The target was a halobacterial output domain-containing protein from Actinomycetes, possibly a single domain of it: MIPPTWTAVHRDDDNELLGYLAPTADDGPHVVPTTVFGYHLADPSHVSDAVEVLESTGLSYLADRWELTIDSHPEPITVQIVEASPGYVTVQSIDYGYAGGYGTCFTLETPTDDCLQRR

The starting binder was a nanobody (VHH): QLQLVETGGGLVKPGGSLRLSCVVSGFSVYNASMAWVRQAPGKELEWVSSIYARYGLTYYEDSVKGRFTISTDNAKNTLYLQMSSLKPEDTAVYYCARYVSGAPNLEYGHWGQGTQVTVSS

The two are predicted to dock like this:
Amino acid sequence: MIPPTWTAVHRDDDNELLGYLAPTADDGPHVVPTTVFGYHLADPSHVSDAVEVLESTGLSYLADRWELTIDSHPEPITVQIVEASPGYVTVQSIDYGYAGGYGTCFTLETPTDDCLQRR
Amino acid sequence: QLQLVETGGGLVKPGGSLRLSCVVSGFSVYNASMAWVRQAPGKELEWVSSIYARYGLTYYEDSVKGRFTISTDNAKNTLYLQMSSLKPEDTAVYYCARYVSGAPNLEYGHWGQGTQVTVSS
Repeated sequence: MIPPTWTAVHRDDDNELLGYLAPTADDGPHVVPTTVFGYHLADPSHVSDAVEVLESTGLSYLADRWELTIDSHPEPITVQIVEASPGYVTVQSIDYGYAGGYGTCFTLETPTDDCLQRR
Repeated sequence: QLQLVETGGGLVKPGGSLRLSCVVSGFSVYNASMAWVRQAPGKELEWVSSIYARYGLTYYEDSVKGRFTISTDNAKNTLYLQMSSLKPEDTAVYYCARYVSGAPNLEYGHWGQGTQVTVSS
């Protein structure tokens, strides 16, 4: 579940949710821009700059290839995002080399941790 | 033409209160990240507080937390700093500033002329 302390950022023209601003512990007006599933898109920056990262990025990351690491598999699995919900993100293997099979789905709690990385 | 005009400074005893105002023209306070910064005699500029009213975000430097409140009146395009429990170390010229996107943290694109706050017995 995305923490309630994170601030949602919506695109002005269609009100589409673009992602979140995650607070930092120590500094003044500095936040981390995140995807809709909480993946860090950039290092901490001034809130105005983080908003610009989300606005310029849009939802383009949803069509990217991602790498999923799971304990039962030694190498990262190439996956695609197929669904994002407030508490979960579902990814699907598009990796012909994965022994668990092409098309296998994995459901991850949000915000995602280091197990999911942008390729 | 952009203008930021601070008012509300003055002389106050320790423990007292002041409200600073910054009337803005030429851009929307609601859609900008606004700040109060101050400069004490012989010291460098110090960030005090910031607000991004559109997202309801406020930030405070540690020494003013619980004593100062930043706010806006978007209909009047005005930024405020309510100061209470004032201390001698709060003595400074206070500036209203607009954050410049993409600049280092301490680089503000537009500033007011400042208003003097003096906290003294």

Every structure and binding outcome here came from computation, not experiment. Numbering is sequential along each chain rather than by an antibody scheme, and residues belong to the nanobody unless assigned to the target.

The target site comprised a helix bearing Val47, Ser48, Asp49, Val51, Glu52 and Glu55, the preceding His46, strand residues including Thr7 and Val9, and loops carrying Asp12 and Asp27 to His30. Initially, Tyr52 and Tyr55 of CDR2 and Tyr99 and Ser101 of CDR3 met the helix. Framework Trp47, with Ser50 and Tyr59 of CDR2, lay against target Pro29.

## Candidate 1

With valine in place of Tyr52, serine in place of Tyr55 and leucine in place of Tyr99, predicted affinity fell sharply relative to the start. The nanobody could not be placed reliably. Three aromatic rings had rested on the target helix, and the smaller side chains probably could not cover the same surface.

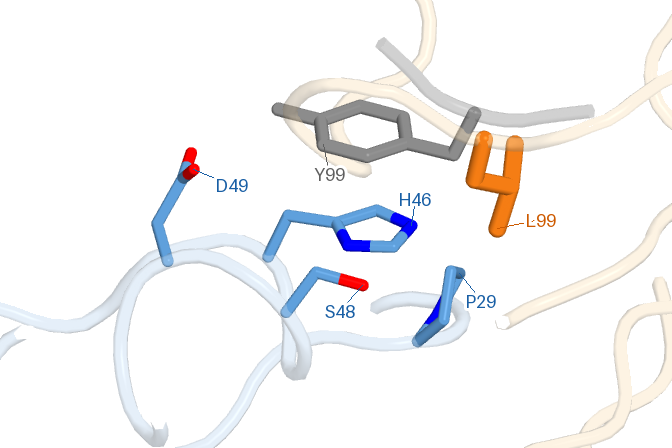
Leucine (orange) in place of Tyr99 (gray), overlaid on the earlier pose, with target Pro29, His46, Ser48 and Asp49 (blue). The close-ups each come from a single predicted structure, whose polar contacts are dashed; only those that persist from model to model count as bonds in the text.

## Candidate 2

Lysine in place of Arg54 was predicted to strengthen binding. Both residues formed a salt bridge from CDR2 to target Asp12, so the contacts did not explain the gain. This candidate became the current lead.

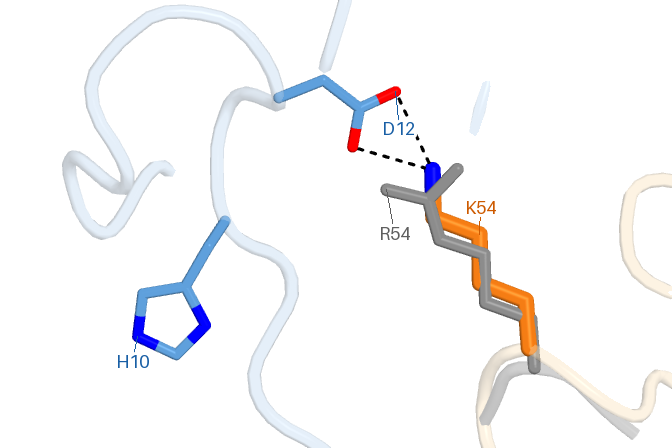
Lysine in place of Arg54, with target His10 and Asp12.

## Candidate 3

Proline in place of Tyr55, isoleucine in place of Leu57 and threonine in place of Tyr59 were together expected to hurt greatly. No dependable pose emerged. Tyr55 had covered target Thr7, Val9 and Val51, and Tyr59 target Gly28 and Pro29. Losing these rings, or constraining CDR2 with proline, may have been responsible.

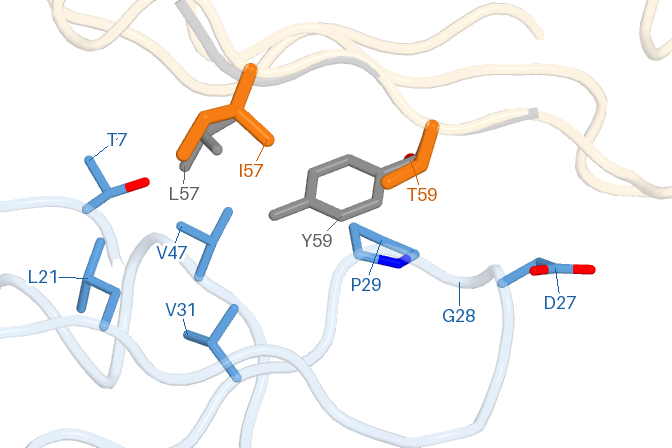
Isoleucine in place of Leu57 and threonine in place of Tyr59, overlaid on the earlier pose, with target Thr7, Gly28 and Pro29.

## Candidate 4

With serine in place of Tyr99, computed binding went down steeply. Tyrosine had lain against target His46, Ser48 and Asp49, hydrogen bonding to the last. Serine offered only a hydrogen bond to target His46, and Ser101 lost its bond to target Asp49, suggesting that the ring both covered surface and positioned CDR3.

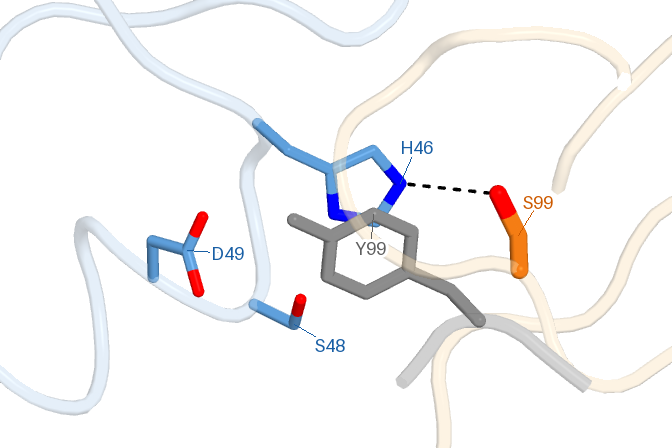
Serine in place of Tyr99, with target His46, Ser48 and Asp49.

## Candidate 5

Phenylalanine in place of Ser101 was predicted to weaken binding substantially. A hydrogen bond to target Asp49 gave way to packing against target Glu52. A nonpolar ring was probably a poor substitute for a hydroxyl on this acidic stretch of helix.

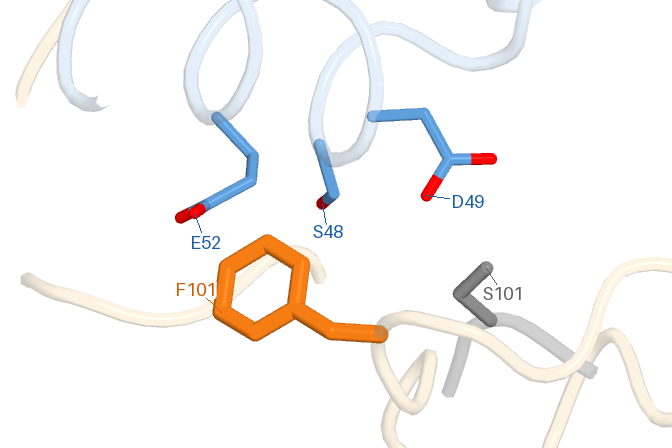
Phenylalanine in place of Ser101, with target Ser48, Asp49 and Glu52.

## Candidate 6

This candidate had isoleucine in place of Ser50, arginine in place of Lys54 and histidine in place of Leu57, and its predicted affinity fell far below the current lead's. Ile50 only grazed target Pro29, and His57 rested on target Val47. Arg54 still touched target Asp12, but the salt bridge moved to target Glu55. Trp47 and Tyr55 also lost some packing, and no single replacement could be blamed.

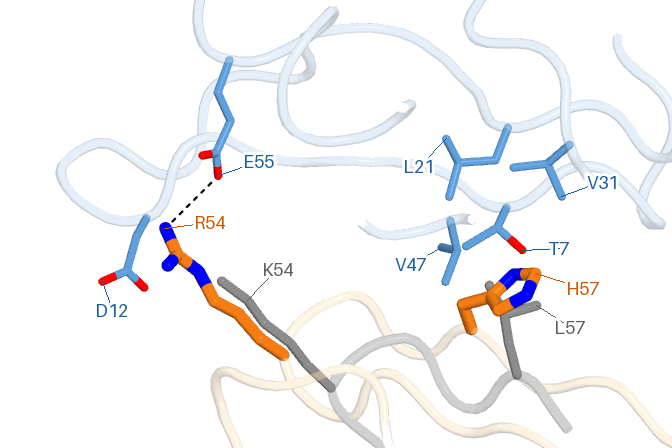
Histidine in place of Leu57 and arginine in place of Lys54, with target Asp12, Val47 and Glu55.

## Candidate 7

Arginine in place of Leu57 was expected to hurt severely, and it left the pose uncertain. Leucine had lightly touched target Thr7, Leu21 and Val47, a largely nonpolar patch that probably accommodated a long, charged side chain poorly.

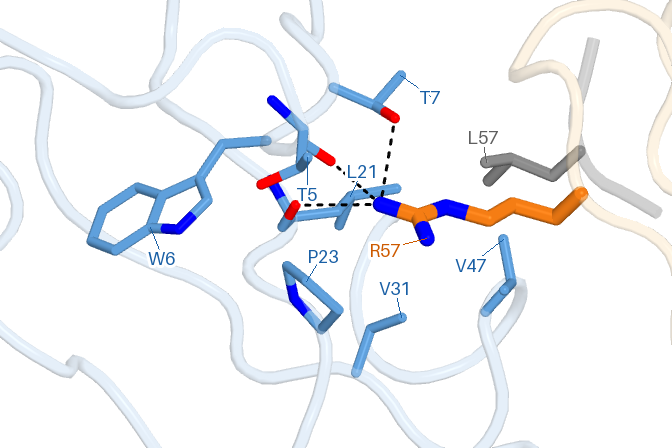
Arginine in place of Leu57, with target Thr7, Leu21 and Val47.

## Candidate 8

With phenylalanine in place of Ser33 in CDR1, computed binding went down markedly. Serine had skimmed target His46, Val47 and Ser48, whereas the ring pressed against target Pro29, Val47 and Ser48. Although Tyr59 and Leu106 gained contacts, Trp47 lost target Gly28 and Ser50 lost target Pro29. The added bulk may have shifted the nanobody against that loop.

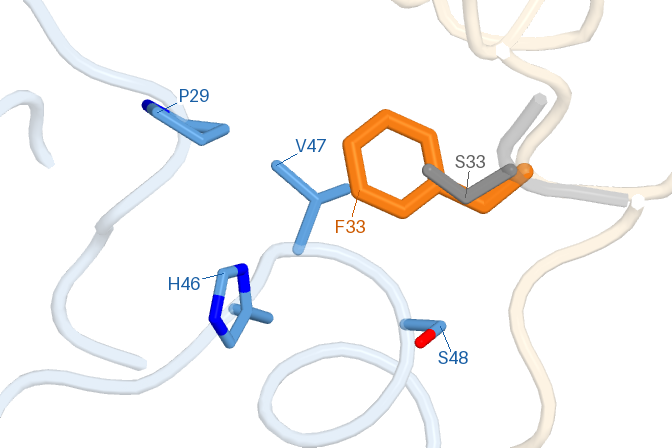
Phenylalanine in place of Ser33, with target Pro29, Val47 and Ser48.

## Candidate 9

Tryptophan in place of Tyr52 was predicted to weaken binding greatly. It kept the contacts with target Val47 and Ser48 and added target Val51, while Ser33 gained a hydrogen bond to target Ser48. Again, however, Trp47 parted from target Gly28 and Ser50 from target Pro29, suggesting that the larger ring disturbed the fit elsewhere.

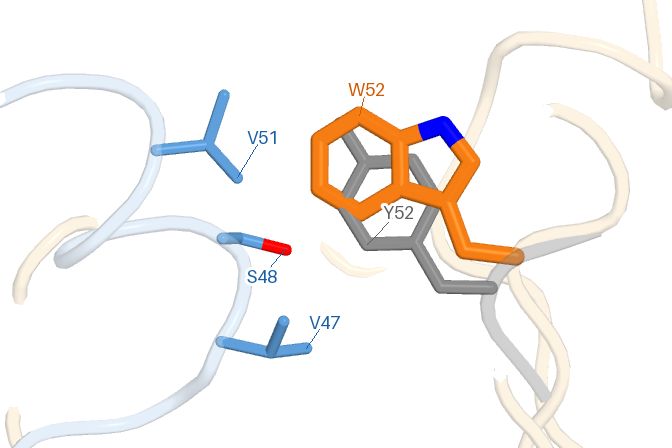
Tryptophan in place of Tyr52, with target Val47, Ser48 and Val51.

## Candidate 10

With arginine in place of Ser50, predicted affinity fell steeply, and no reliable complex was obtained. Serine had sat against target Pro29, where a large, charged side chain was probably difficult to bury.

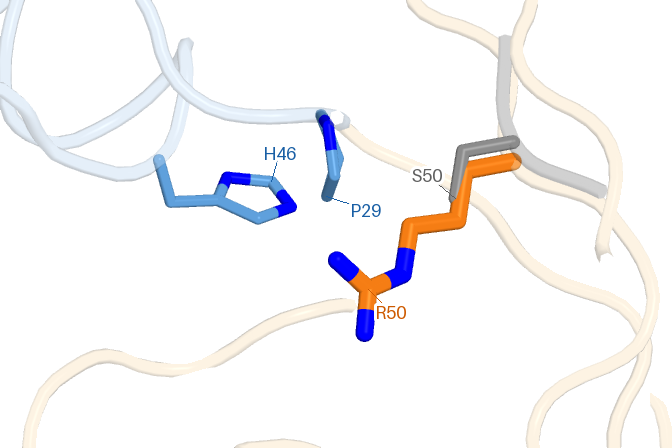
Arginine in place of Ser50, with target Pro29 and His46.

## Candidate 11

With glycine in place of Ser33, methionine in place of Ser50 and leucine in place of Tyr59, computed binding went up. Position 33 remained in marginal contact, position 50 switched from target Pro29 to Val47, and Leu59 kept target Pro29 but not Gly28. Elsewhere, Tyr52 reached target Val51, Tyr55 hydrogen bonded to target Glu55, and Leu57 took over from Tyr55 against target Thr7. Tyr99 gave up its packing with target Ser48 and its bond to target Asp49. The interface appeared to have settled differently, and all three replacements joined Lys54 in the current lead.

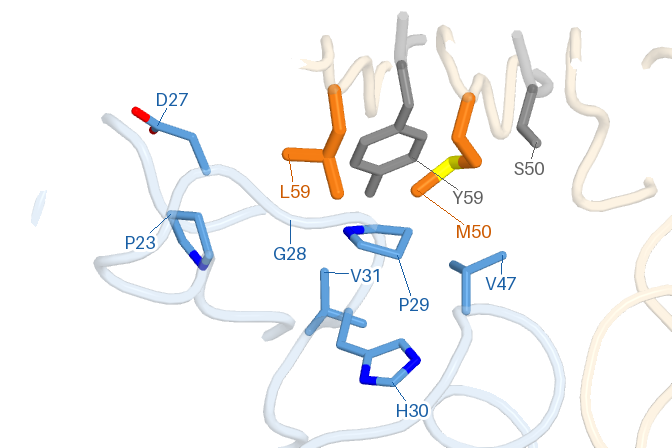
Leucine in place of Tyr59 and methionine in place of Ser50, with target Gly28, Pro29 and Val47.

## Candidate 12

Glutamate in place of Leu57, glutamine in place of Tyr99 and tyrosine in place of Val100 were expected to hurt considerably. The pose was unresolved. Val100 had made little contact, but Leu57 had rested on target Thr7 and Tyr99 on target His46 and Val47, packing that flexible polar side chains may not have reproduced.

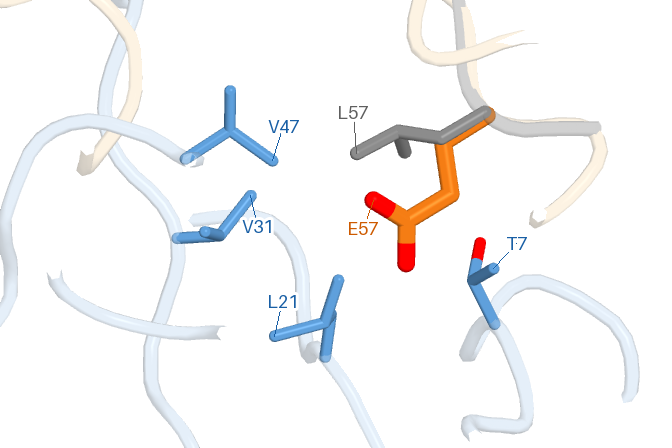
Glutamate in place of Leu57, overlaid on the earlier pose, with target Thr7, Leu21, Val31 and Val47.

## Candidate 13

Tryptophan in place of Tyr55, serine in place of Val100 and arginine in place of Gly102 sent computed binding sharply down, with no trustworthy pose. Possible causes included loss of the hydrogen bond from Tyr55 to target Glu55 and disruption of the Gly102 backbone bond to target Asp49.

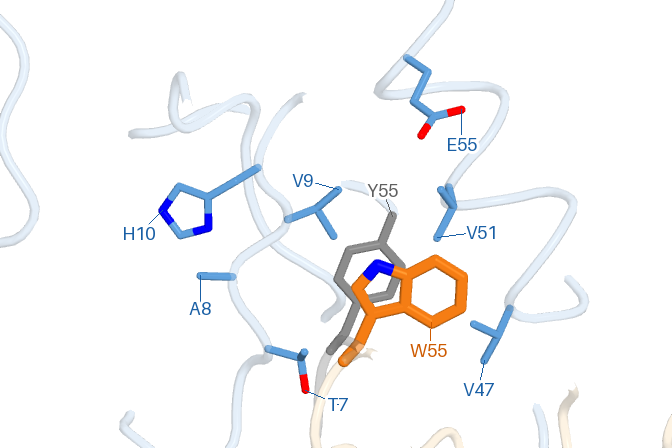
Tryptophan in place of Tyr55, with target Val9, Val51 and Glu55.

## Candidate 14

Glycine in place of both Val100 and Ser101, with serine in place of Asn105, was predicted to weaken binding severely. The complex could not be modelled with confidence. Val100 and Asn105 had only brushed the target, but Ser101 had hydrogen bonded to target Asp49. Removing its hydroxyl and making CDR3 more flexible may both have contributed.

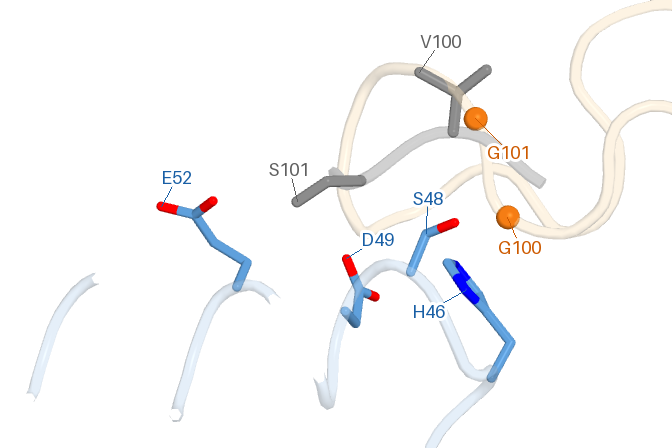
Glycine in place of Val100 and Ser101, overlaid on the earlier pose, with target His46, Ser48 and Asp49.

## Candidate 15

With isoleucine in place of Lys54, tyrosine in place of Gly102 and threonine in place of Pro104, predicted affinity fell greatly, and placement was unreliable. Isoleucine could not keep the salt bridge to target Asp12, and tyrosine may have disturbed the backbone bond to target Asp49. Pro104 had no consistent contact but might have shaped CDR3.

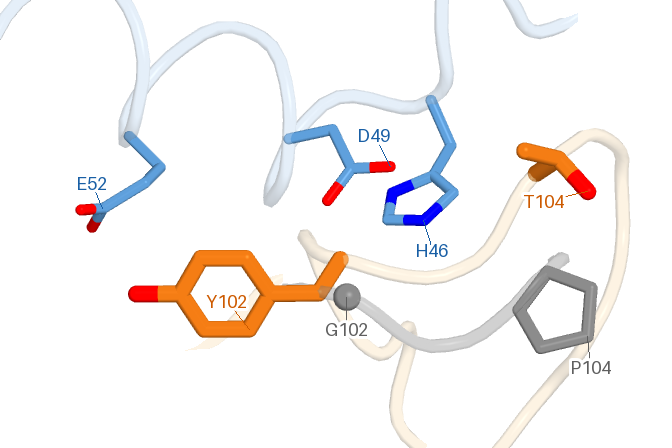
Tyrosine in place of Gly102 and threonine in place of Pro104, overlaid on the earlier pose, with target His46, Asp49 and Glu52.

## Candidate 16

Serine in place of Met50 left computed binding essentially unchanged, and the current lead kept methionine. Position 50 lost its contact with target Val47 and Ser101 its packing with target Ser48, while Leu59 reached target Val31. The gain in candidate 11 therefore probably owed more to Gly33, Leu59 or both.

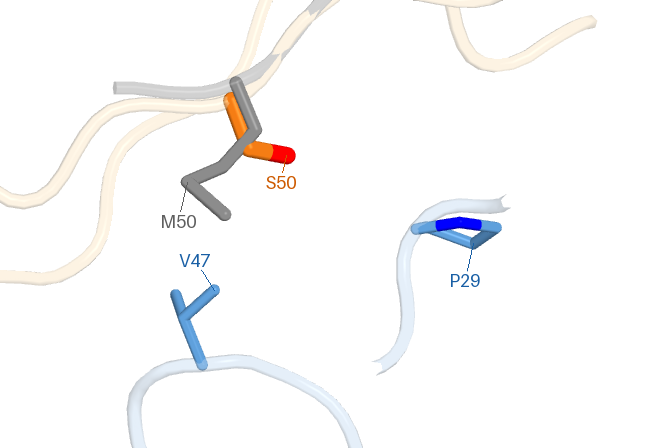
Serine in place of Met50, with target Pro29 and Val47.

## Candidate 17

Threonine in place of Tyr99, leucine in place of Ser101 and histidine in place of Gly102 were expected to hurt greatly. No credible pose was found. The original residues had covered target His46 to Ser48 and hydrogen bonded to target Ser48 and Asp49, so much of the CDR3 interface was probably lost at once.

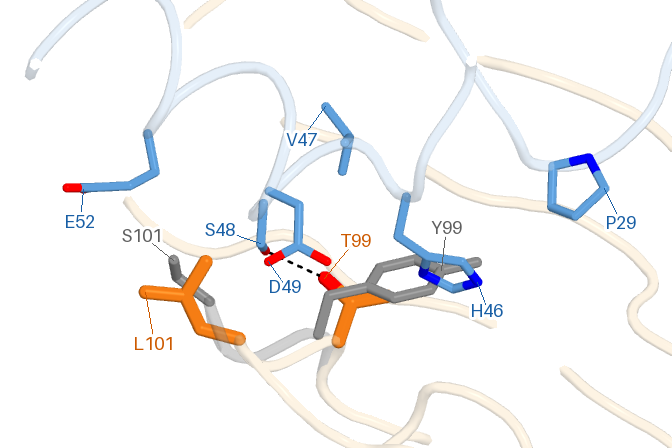
Threonine in place of Tyr99 and leucine in place of Ser101, with target His46, Val47, Ser48 and Asp49.

## Candidate 18

With phenylalanine in place of Tyr52, tyrosine in place of Leu59 and proline in place of Tyr99, computed binding went down substantially. Phe52 added target Ser48 to its contacts, and Tyr59 added target Gly28 and Val47. Pro99, however, lost the packing against target His46 and Val47 and the backbone bond to target Ser48. This was the likeliest cause given candidate 4, although it was not isolated.

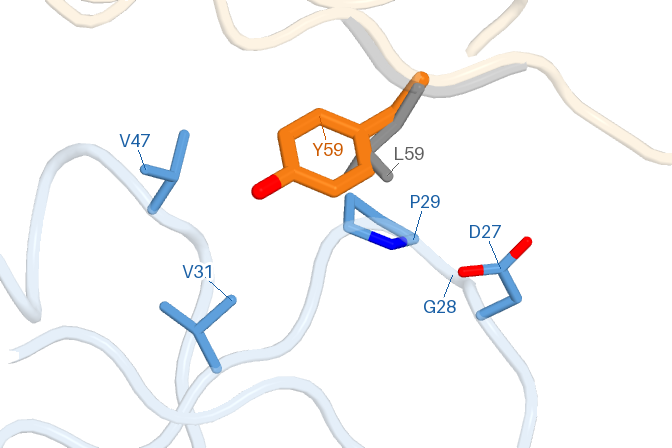
Tyrosine in place of Leu59, with the earlier binder overlaid on the new pose beside target Gly28, Pro29 and Val47.

## Final design and target preferences

Candidate 11 ranked highest overall: QLQLVETGGGLVKPGGSLRLSCVVSGFSVYNAGMAWVRQAPGKELEWVSMIYAKYGLTLYEDSVKGRFTISTDNAKNTLYLQMSSLKPEDTAVYYCARYVSGAPNLEYGHWGQGTQVTVSS

It differed from the start by Gly33, Met50, Lys54 and Leu59. Its predicted binding was far stronger, and its interface was modelled with moderate confidence.

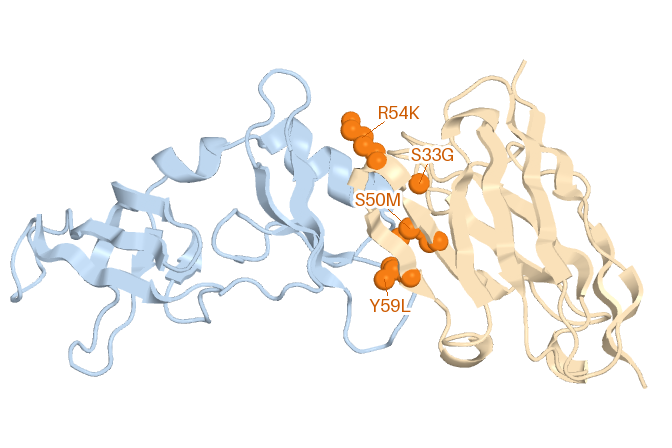
The final complex, with the target in pale blue, the nanobody in pale orange and side chains differing from the start as orange spheres.

The predictions favored aromatic packing along the target helix, supported by hydrogen bonds. In CDR3, this meant Tyr99 against target His46 and Val47, and a small hydroxyl side chain at 101 for target Asp49, both supported by single replacements. The backbones of Gly102 and Ala103 added bonds to target Asp49 and His46, respectively.

In CDR2, they favored tyrosine over tryptophan at 52, lysine over arginine at 54 opposite target Asp12, and nonpolar leucine over arginine at 57. Tyr55 spanned target Val9, Val51 and Glu55, and Leu59 joined Trp47 on target Pro29, although none of these three was varied alone. Position 33 appeared to need a small residue, and position 50 accepted methionine or serine. In the framework, Lys65 formed a salt bridge with target Asp27, while the nearby like charge of Asp62 went untested.

The predictions argued against arginine at 50 or 57, added aromatic bulk at 33, 52 or 101, and removal of the Tyr99 ring. Larger rings often added local contacts while others were lost, and computed binding went down.